The target is a ferrous iron transporter FeoA-like domain-containing protein from Chromatiaceae.

Target sequence: MDQRVSTSLTLAQLPVGACAVVTRIVGGHELHRKLRGLGIRLGTELRVEHRRGSGLVVSAGNTRIALGGGIVEKLTVSRLDQPS

Starting nanobody, numbered sequentially along the chain: QVQLQESGGGLVQAGGSLRLSCAASGGDVYLITSAWFRQAPGKAREFAAGIDSRYGYTDYEDSVKGRFTISRDNAKNTMYLQMNSLKPEDTAVYYCAATTVYRGGRFRDESDYDYWGKGTQVTVSS

Predicted starting complex, target first:
């Protein structure tokens, strides 16, 4: 039985090589500001380049960004390379 | 919370044109997949046109293809439906719908959409 209800997918759950777009940032003003300074906002496309401890290294366009484990769990995404 | 607001509906004679707008506001989410649905009096709501904000893929129900054009202004977070060569059978309440989930060019299933506008009436007279 297929269920159509989509569960929130976080950046932390993506495999290496996956491409996704940021659809929600779960956090307060400080997190939003930090991410904007790194070039990450709603609608930013990210590719997972490799894992780094509990976090990830992602690319946004030509820029590589290291994100800690606490941050990657707060970014809700939608996969572009395997659409739901 | 995200709110969708349609505008641009009204009364028009057959052969005329209208442009509908759907503005999204009040949310901190990115809406990837969007569509227009319409409901004629006494009929089930049906898909009219869809678009995704990432790749710009579109789809149209056969009865409107060639006459309706869906488009999106991502900077304004607004979707449009240009309706040309209108016919009396186009008379309906038009609803915009959107979701944060990328569906790979699939637009037609009402159950895929999380957010809905309240609708705008389009009436096409003979």
């Amino acid at each position: 039985m297929d269920q159509r209800v989509s569960t929130s997918l976080t950046l932390a759950q993506l495999p290496v090589g996956a491409c996704a777009v940021v659809t929600r940032i779960v956090g307060g003003h400080e997190l939003h500001r930090k991410l904007r300074g790194l070039g990450i906002r709603l609608g930013t496309e990210l590719r997972v380049e490799h894992r780094r401890g509990s976090g990830l290294v992602v690319s946004a366009g030509n820029t590589r960004i290291a994100l800690g484990g606490g941050i990657v769990e707060k970014l809700t995404v939608s996969r572009l390379d395997q659409p739901s | 919370q995200v709110q969708l607001q349609e505008s641009g509906g009204g009364l028009v004679q057959a052969g005329g044109s209208l442009r509908l707008s759907c503005a999204a506001s009040g949310g901190d989410v990115y809406l990837i997949t969007s569509a227009w649905f319409r409901q004629a009096p006494g009929k089930a709501r049906e898909f009219a046109a869809g678009i995704d904000s990432r790749y710009g893929y579109t789809d149209y129900e056969d009865s409107v293809k060639g006459r309706f054009t869906i488009s999106r202004d991502n900077a304004k977070n607004t979707m449009y439906l240009q309706m040309n060569s209108l016919k009396p059978e186009d008379t309906a309440v038009y609803y915009c719908a959107a979701t944060t989930v990328y569906r790979g060019g699939r637009f037609r299933d009402e159950s895929d959409y999380d957010y809905w506008g309240k609708g705008t009436q389009v009436t096409v007279s003979s």

All structures here are computed, as is every verdict on whether a change strengthens, weakens or maintains binding; nothing was measured.

The first variant changes the binder's Tyr55 to Arg in CDR2 and Arg103 to Leu in CDR3, and predicted affinity decreases sharply. In the parent sequence, the best design so far, Tyr55 only grazes the target's Leu80, while Arg103 donates a hydrogen bond to the backbone of the target's Ser84. The variant cannot be placed reliably on the target, and this result alone cannot separate the two replacements.

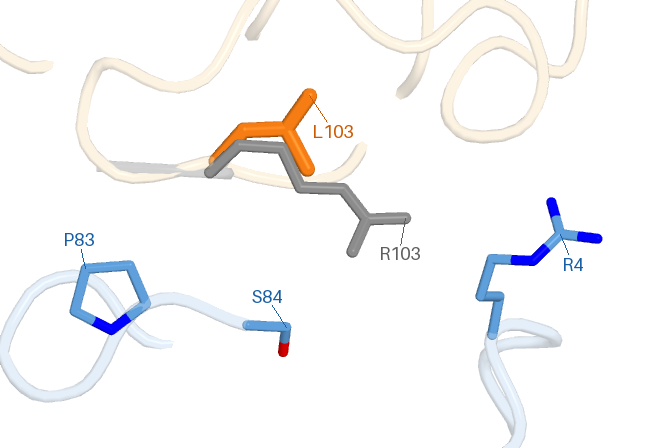
Arg103 to Leu, laid onto the parent's pose near the target's Arg4, Pro83 and Ser84, with the old side chain gray, the new one orange and target residues blue. Here and below, any dashes link polar atoms that lie close in one sampled model; the text follows the consensus of the predictions, so the two can differ.

Arg103 to Leu on its own is expected to reduce affinity greatly. Again no dependable pose emerges, so this replacement is enough to do the damage. Leucine's side chain cannot donate a hydrogen bond, which suggests that the link to the target's Ser84 helps hold CDR3 in place.

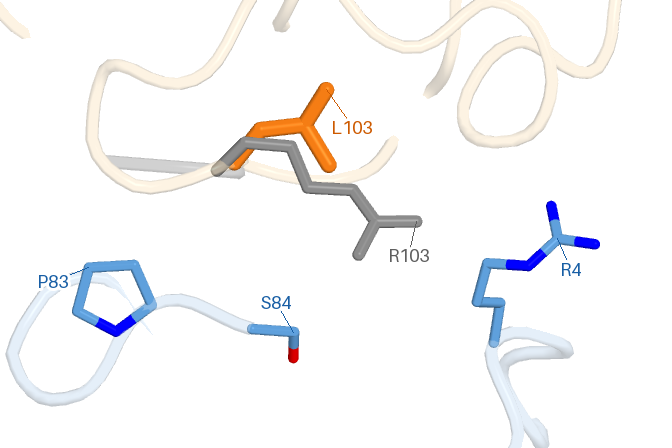
Arg103 to Leu, overlaid on the parent's pose with the target's Arg4, Pro83 and Ser84.

With Tyr57 to Arg in CDR2, predicted affinity is essentially unchanged. Neither side chain keeps steady contact with the target, which probably explains why a new charge is tolerated. Elsewhere, the binder's Asp28 gains a hydrogen bond to the target's His32 without evident benefit. The parent sequence stays.

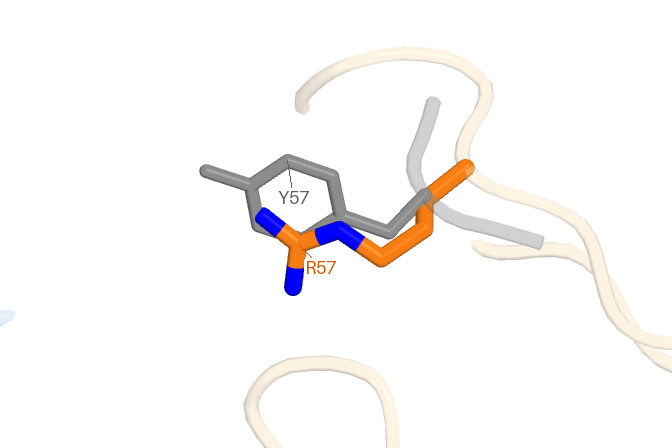
Tyr57 to Arg, with no target residue close enough to be drawn.

Pairing Ile32 to His in CDR1 with Tyr102 to Thr in CDR3 has a strongly negative predicted effect. Ile32 only brushes the target's Val21, but Tyr102 rests against Leu80 and Pro83 and makes backbone hydrogen bonds with Ser78 and Ser84. The variant has no trustworthy pose. Losing the ring's nonpolar surface is a plausible cause, although a polar histidine beside Val21 could also contribute.

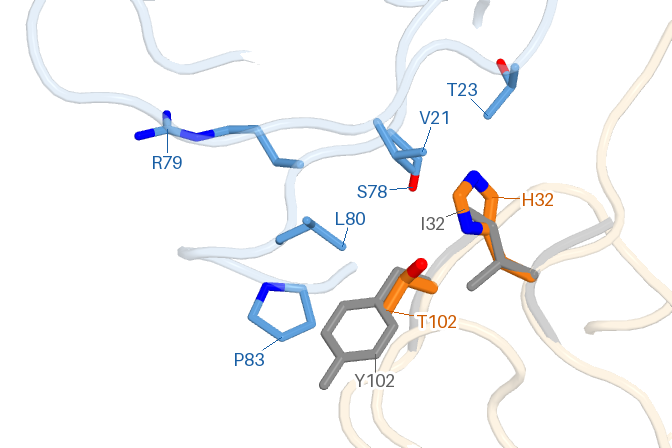
Tyr102 to Thr and Ile32 to His, laid onto the parent's pose with the target's Val21, Thr23, Ser78, Arg79, Leu80 and Pro83.

When Val101 to Pro is made in CDR3, the modelled interaction gets weaker. Both residues make only glancing contact with the target's Ser78 and Ser84, so the contacts do not explain the loss. Proline restricts the backbone and might affect the neighbouring Tyr102 and Arg103 in this sequence, but that is conjecture.

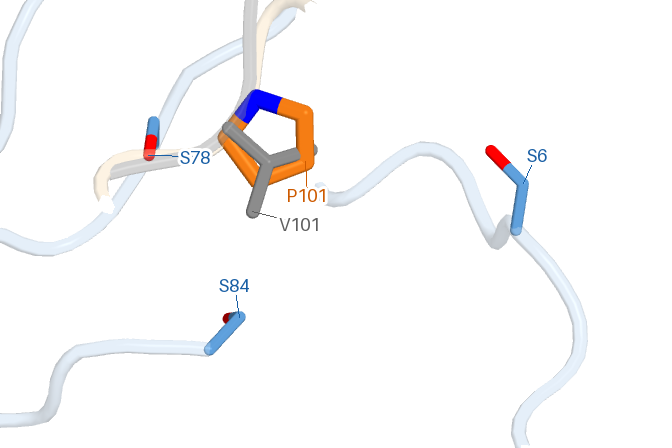
Val101 to Pro beside the target's Ser6, Ser78 and Ser84.

The next variant combines Tyr55 to Arg with Ser111 to Asn in CDR3, and predicted affinity increases. Position 55 gives up its faint touch on the target's Leu80, position 111 stops packing against Arg4, and neither new residue finds a steady partner. The binder's Asp28 bonds to the target's His32, but that bond also accompanied Tyr57 to Arg without helping. The contacts therefore leave the gain unexplained, and neither replacement can be credited alone. Both are carried forward in the new parent sequence.

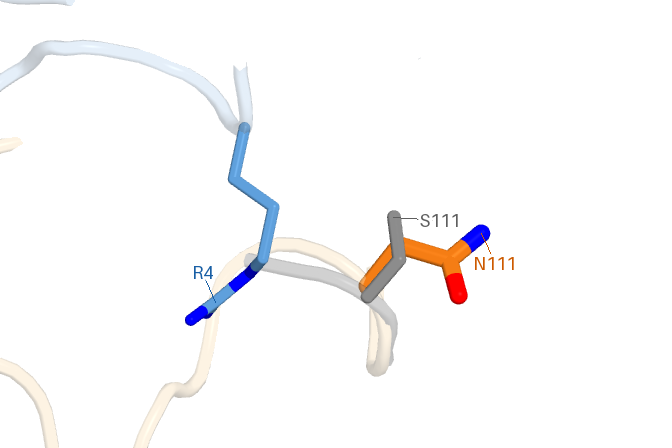
Ser111 to Asn near the target's Arg4.

Arg103 to Leu is tried in this background, and the modelled interaction gets much weaker. In the parent sequence the arginine both packs against the target's Ser84 and bonds to its backbone. With leucine, the binder once more has no reliable placement, so the apparent dependence on Arg103 persists.

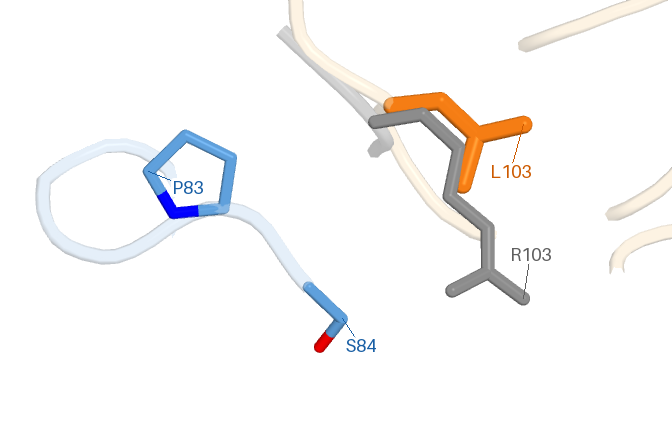
Arg103 to Leu, superimposed on the parent's pose beside the target's Pro83 and Ser84.

Tyr30 to Thr in CDR1, together with Arg106 to Met in CDR3, is expected to reduce affinity substantially. Tyr30 lies across the target's Val21, Thr23 and Gly43 and pairs its backbone with that of Thr23, while Arg106 hydrogen-bonds to the backbone of Ser84. No convincing complex is obtained. Threonine is too small to cover the ring's footprint and methionine cannot supply arginine's bond, so either replacement could be involved.

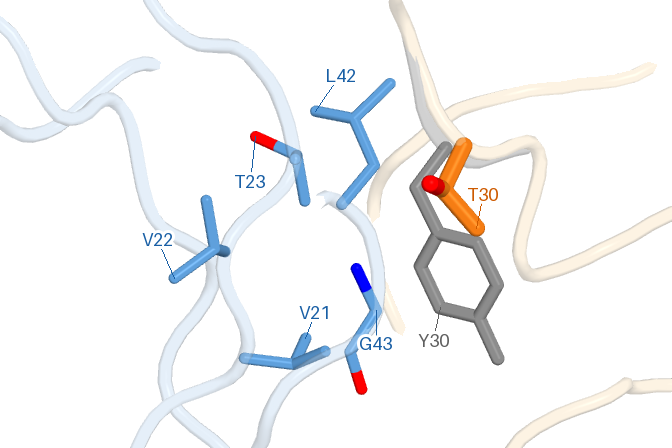
Tyr30 to Thr, laid onto the parent's pose against the target's Val21, Val22, Thr23, Leu42 and Gly43.

For Arg106 to Gly, the predicted effect is neutral. The bond from position 106 to the target's Ser84 disappears, while the binder's Tyr30 and Ile32 pick up packing on Leu42 and Val21, respectively, and Arg103 comes close to the like charge of the target's Arg4. Arg106 thus seems dispensable. That casts more suspicion on Tyr30 to Thr in the previous variant, though methionine need not behave like glycine. The parent sequence keeps Arg106.

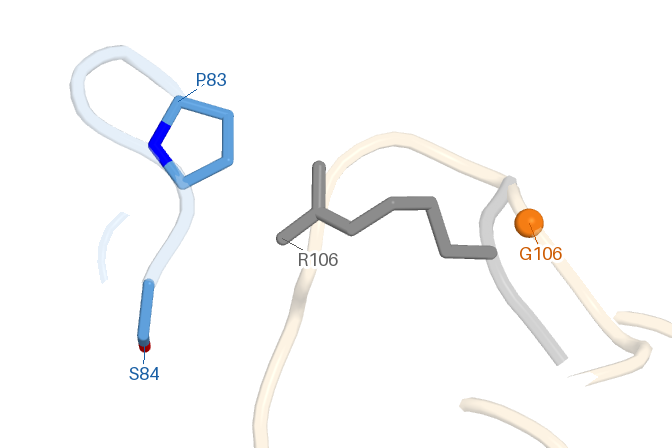
Arg106 to Gly near the target's Pro83 and Ser84.

Ile32 to Val with Tyr115 to Arg, in CDR3, leaves predicted affinity about where it was. The shorter valine remains nonpolar and lightly touches the target's Val21 and Thr23, where isoleucine grazed Val21 and Leu80. Position 115 has no lasting contact either way. The binder's Tyr30 gains packing on Leu42, and Asp28 loses its bond to the target's His32, another hint that this bond matters little. Neither replacement is kept.

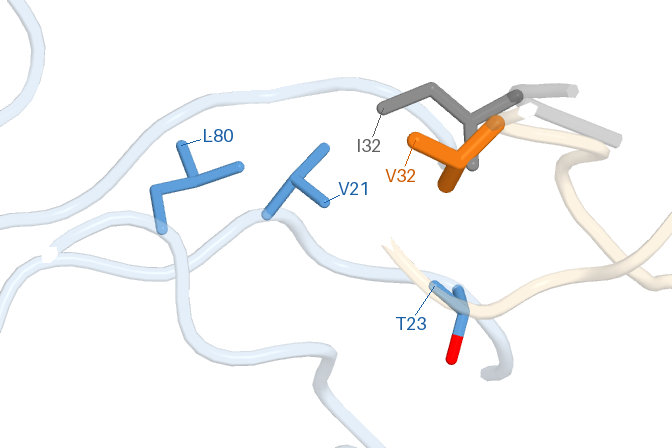
Ile32 to Val beside the target's Val21, Thr23 and Leu80.

Tyr102 to Phe is expected to preserve affinity. Phenylalanine retains the packing on the target's Leu80 and Pro83 and the backbone bonds with Ser78 and Ser84, while the binder's Tyr30 and Ile32 add some packing around Leu42, Val21 and Thr23. Because the two side chains differ only by a hydroxyl, that group appears unnecessary here. With no gain, the parent sequence retains tyrosine.

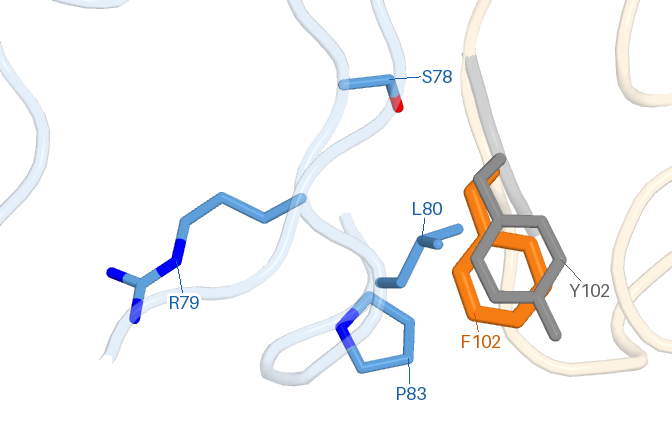
Tyr102 to Phe with the target's Ser78, Arg79, Leu80 and Pro83.

Predicted affinity decreases steeply with Arg103 to Thr. Threonine loses the bond and packing at the target's Ser84 and only skims Pro83. A new salt bridge from the binder's Asp114 to the target's Arg4, and packing of Ile32 on Val21, do not make up for it. Since both a nonpolar and a short polar residue fare badly, this position probably needs reach as well as a hydrogen-bond donor, and perhaps the positive charge too.

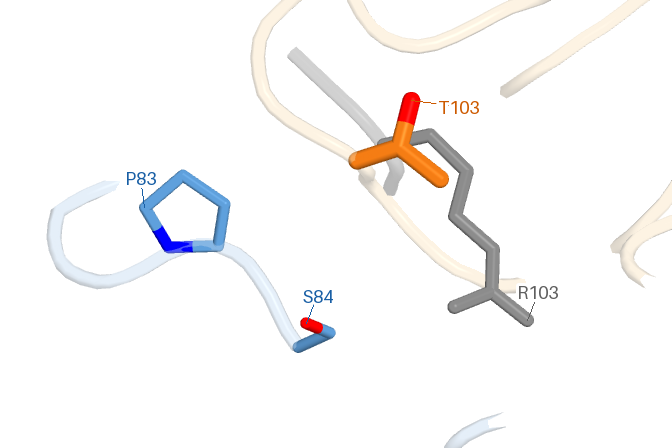
Arg103 to Thr next to the target's Pro83 and Ser84.

A variant carrying Tyr30 to His and Thr100 to Ser, in CDR3, has a large negative predicted effect. Histidine keeps the backbone bond with the target's Thr23 and the packing on Thr23 and Gly43, but no longer packs on Val21. Serine still meets Thr23, while the binder's Val29 loses contact with Arg24. Both new side chains are smaller and less hydrophobic, so thinner coverage of this target strand is a likely cause, though their shares are unknown.

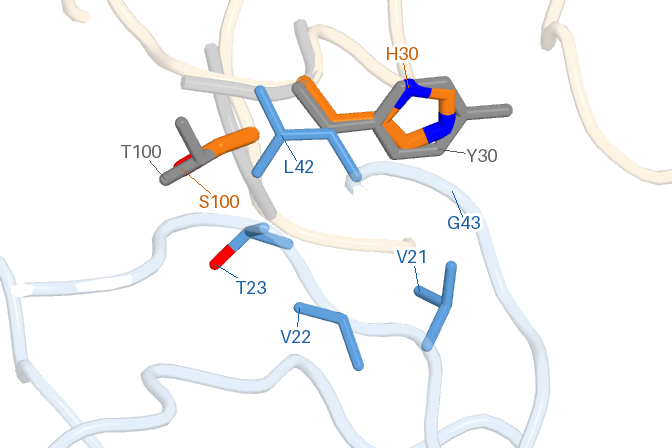
Tyr30 to His and Thr100 to Ser by the target's Val21, Val22, Thr23, Leu42 and Gly43.

With Thr100 to Val and Arg106 to Leu, the modelled interaction gets far weaker. Valine still packs on the target's Thr23, leucine loses the bond to Ser84, and the binder's Tyr30 and Ile32 actually gain packing. Glycine at 106 shed the same bond harmlessly, so the contacts do not account for this drop. Threonine's hydroxyl may play an unseen role, or leucine may suit the loop poorly.

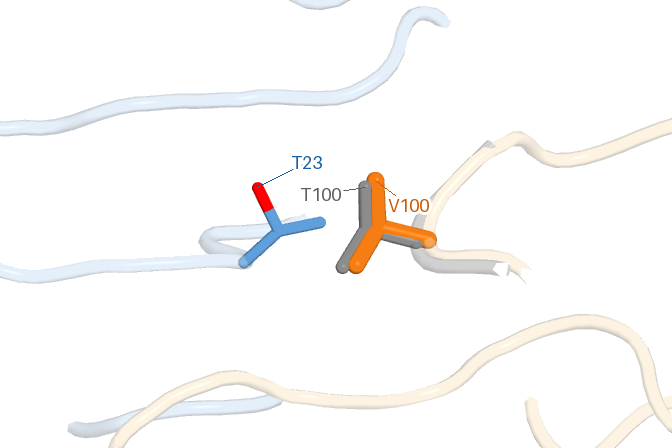
Thr100 to Val against the target's Thr23.

Making Tyr30 to Phe alongside Tyr102 to Gly is expected to reduce affinity severely. The binder adopts a different pose: Phe30 leaves the target's Val21, Thr23 and Gly43 for Asn62, and Gly102 abandons Ser78, Leu80, Pro83 and Ser84 for a backbone bond with Glu45. Deleting a whole ring is chemically more drastic than removing a hydroxyl, so glycine is the likelier cause, but the pair does not establish that.

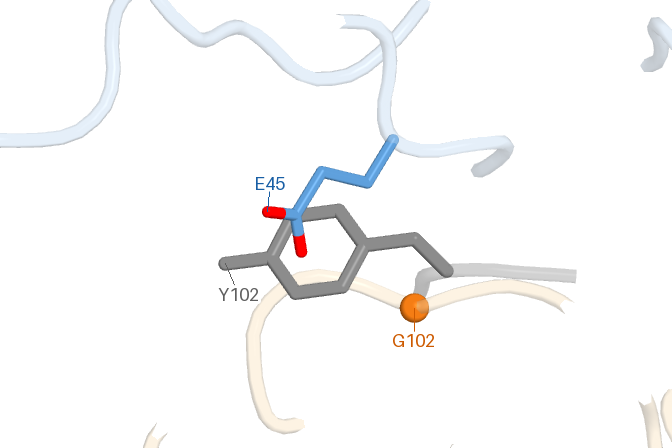
Tyr102 to Gly near the target's Glu45, with the old binder laid onto the new pose.

For Arg54 to Ile in CDR2, the predicted effect is positive. Arg54 packed on the target's Glu45 and Leu80 and formed a salt bridge with Glu45. Isoleucine packs on Val21 and Leu80, and the binder's neighbouring Arg55 takes over the salt bridge. Tyr30 and Ile32 also gain packing on Leu42 and Val21. The gain probably comes from a better division of labour, with a branched nonpolar side chain covering the hydrophobic patch while the acid still has a partner. Ile54 joins Arg55 and Asn111 in the parent sequence.

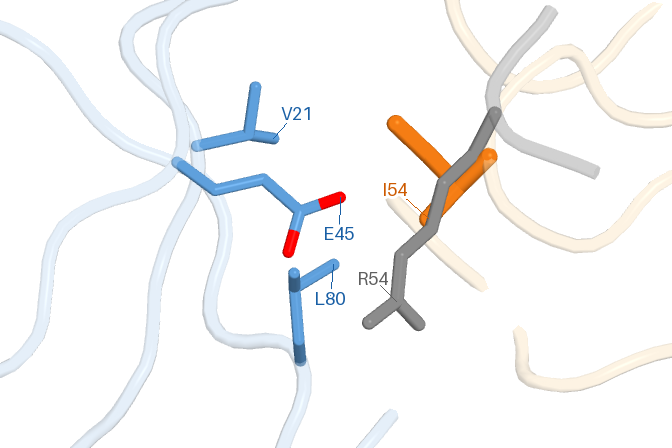
Arg54 to Ile among the target's Val21, Glu45 and Leu80.

Thr100 to Val is next combined with Tyr102 to Val, and predicted affinity decreases by a wide margin. Val100 still meets the target's Thr23. Val102 keeps the backbone bonds and the packing on Leu80 and Pro83, and adds packing on Ser78 and Arg79, so the contacts offer no clear explanation. Valine may fill the site less well than a ring, but Thr100 to Val has now appeared in two poor variants and is also suspect.

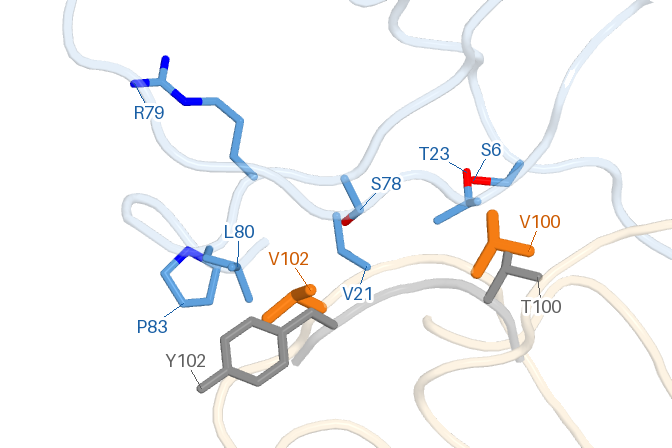
Tyr102 to Val and Thr100 to Val with the target's Ser6, Val21, Thr23, Ser78, Arg79, Leu80 and Pro83.

Val101 to Pro, made in the current parent sequence, leaves the modelled interaction about as strong as before. Proline, like valine, makes only slight contact with the target's Ser78 and Ser84, and the binder's Asp28 gains a salt bridge with Arg24. This replacement was unfavourable in the starting nanobody, so its effect may depend on the surrounding sequence. It is not carried forward.

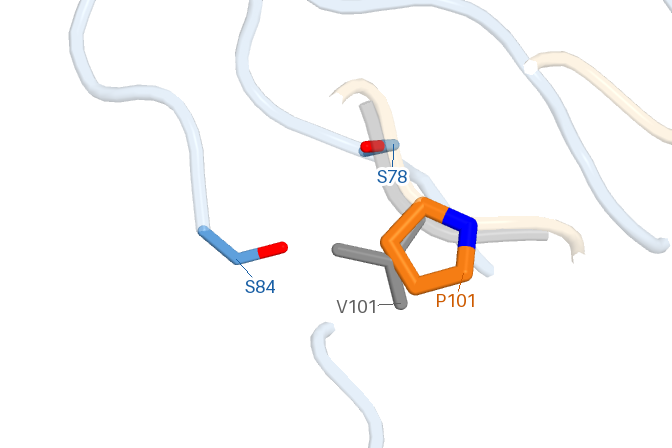
Val101 to Pro near the target's Ser78 and Ser84.

The best design overall carries Arg54 to Ile, Tyr55 to Arg and Ser111 to Asn. Its interface is modelled with confidence, and its predicted affinity is far higher than that of the starting nanobody.

Final sequence: QVQLQESGGGLVQAGGSLRLSCAASGGDVYLITSAWFRQAPGKAREFAAGIDSIRGYTDYEDSVKGRFTISRDNAKNTMYLQMNSLKPEDTAVYYCAATTVYRGGRFRDENDYDYWGKGTQVTVSS

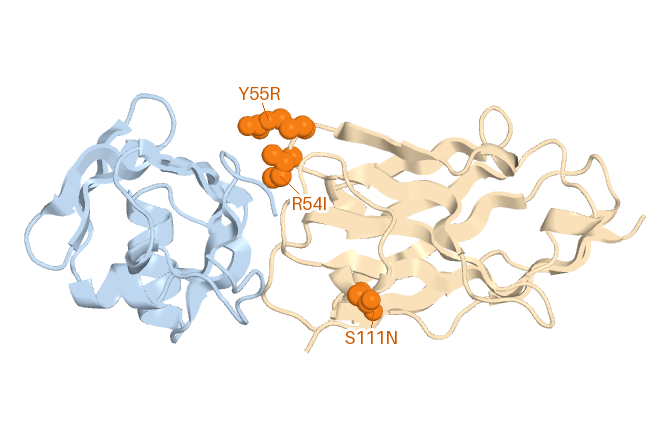
The whole final complex, with the target pale blue, the binder pale orange and the side chains that differ from the start as orange spheres.

Against this target, the predictions favor a binder that covers the surface around Val21, Thr23 and Leu80 while holding the end of the chain at Pro83 and Ser84. In CDR3, they favor an aromatic ring at 102, either Tyr or Phe, and a long hydrogen-bond donor, Arg, at 103. In CDR2, they favor nonpolar Ile54 against the target's Val21 and Leu80, with Arg55 beside it to pair with Glu45. The binder's Tyr30 and Thr100, both on the target's Thr23, are best retained, although neither was changed alone. Ile or Val suits position 32, and there appears to be some freedom at 57, 106 and 115.

The clearest thing to avoid is a shorter, uncharged residue such as Leu or Thr at 103. Non-aromatic residues at 102, smaller residues at 30, Ser or Val at 100, and Met or Leu at 106 also warrant caution, though all were seen only in paired replacements. Proline at 101 offers no predicted benefit, and new polar contacts from the binder's Asp28 or Asp114 are not, by themselves, a sign of stronger predicted binding.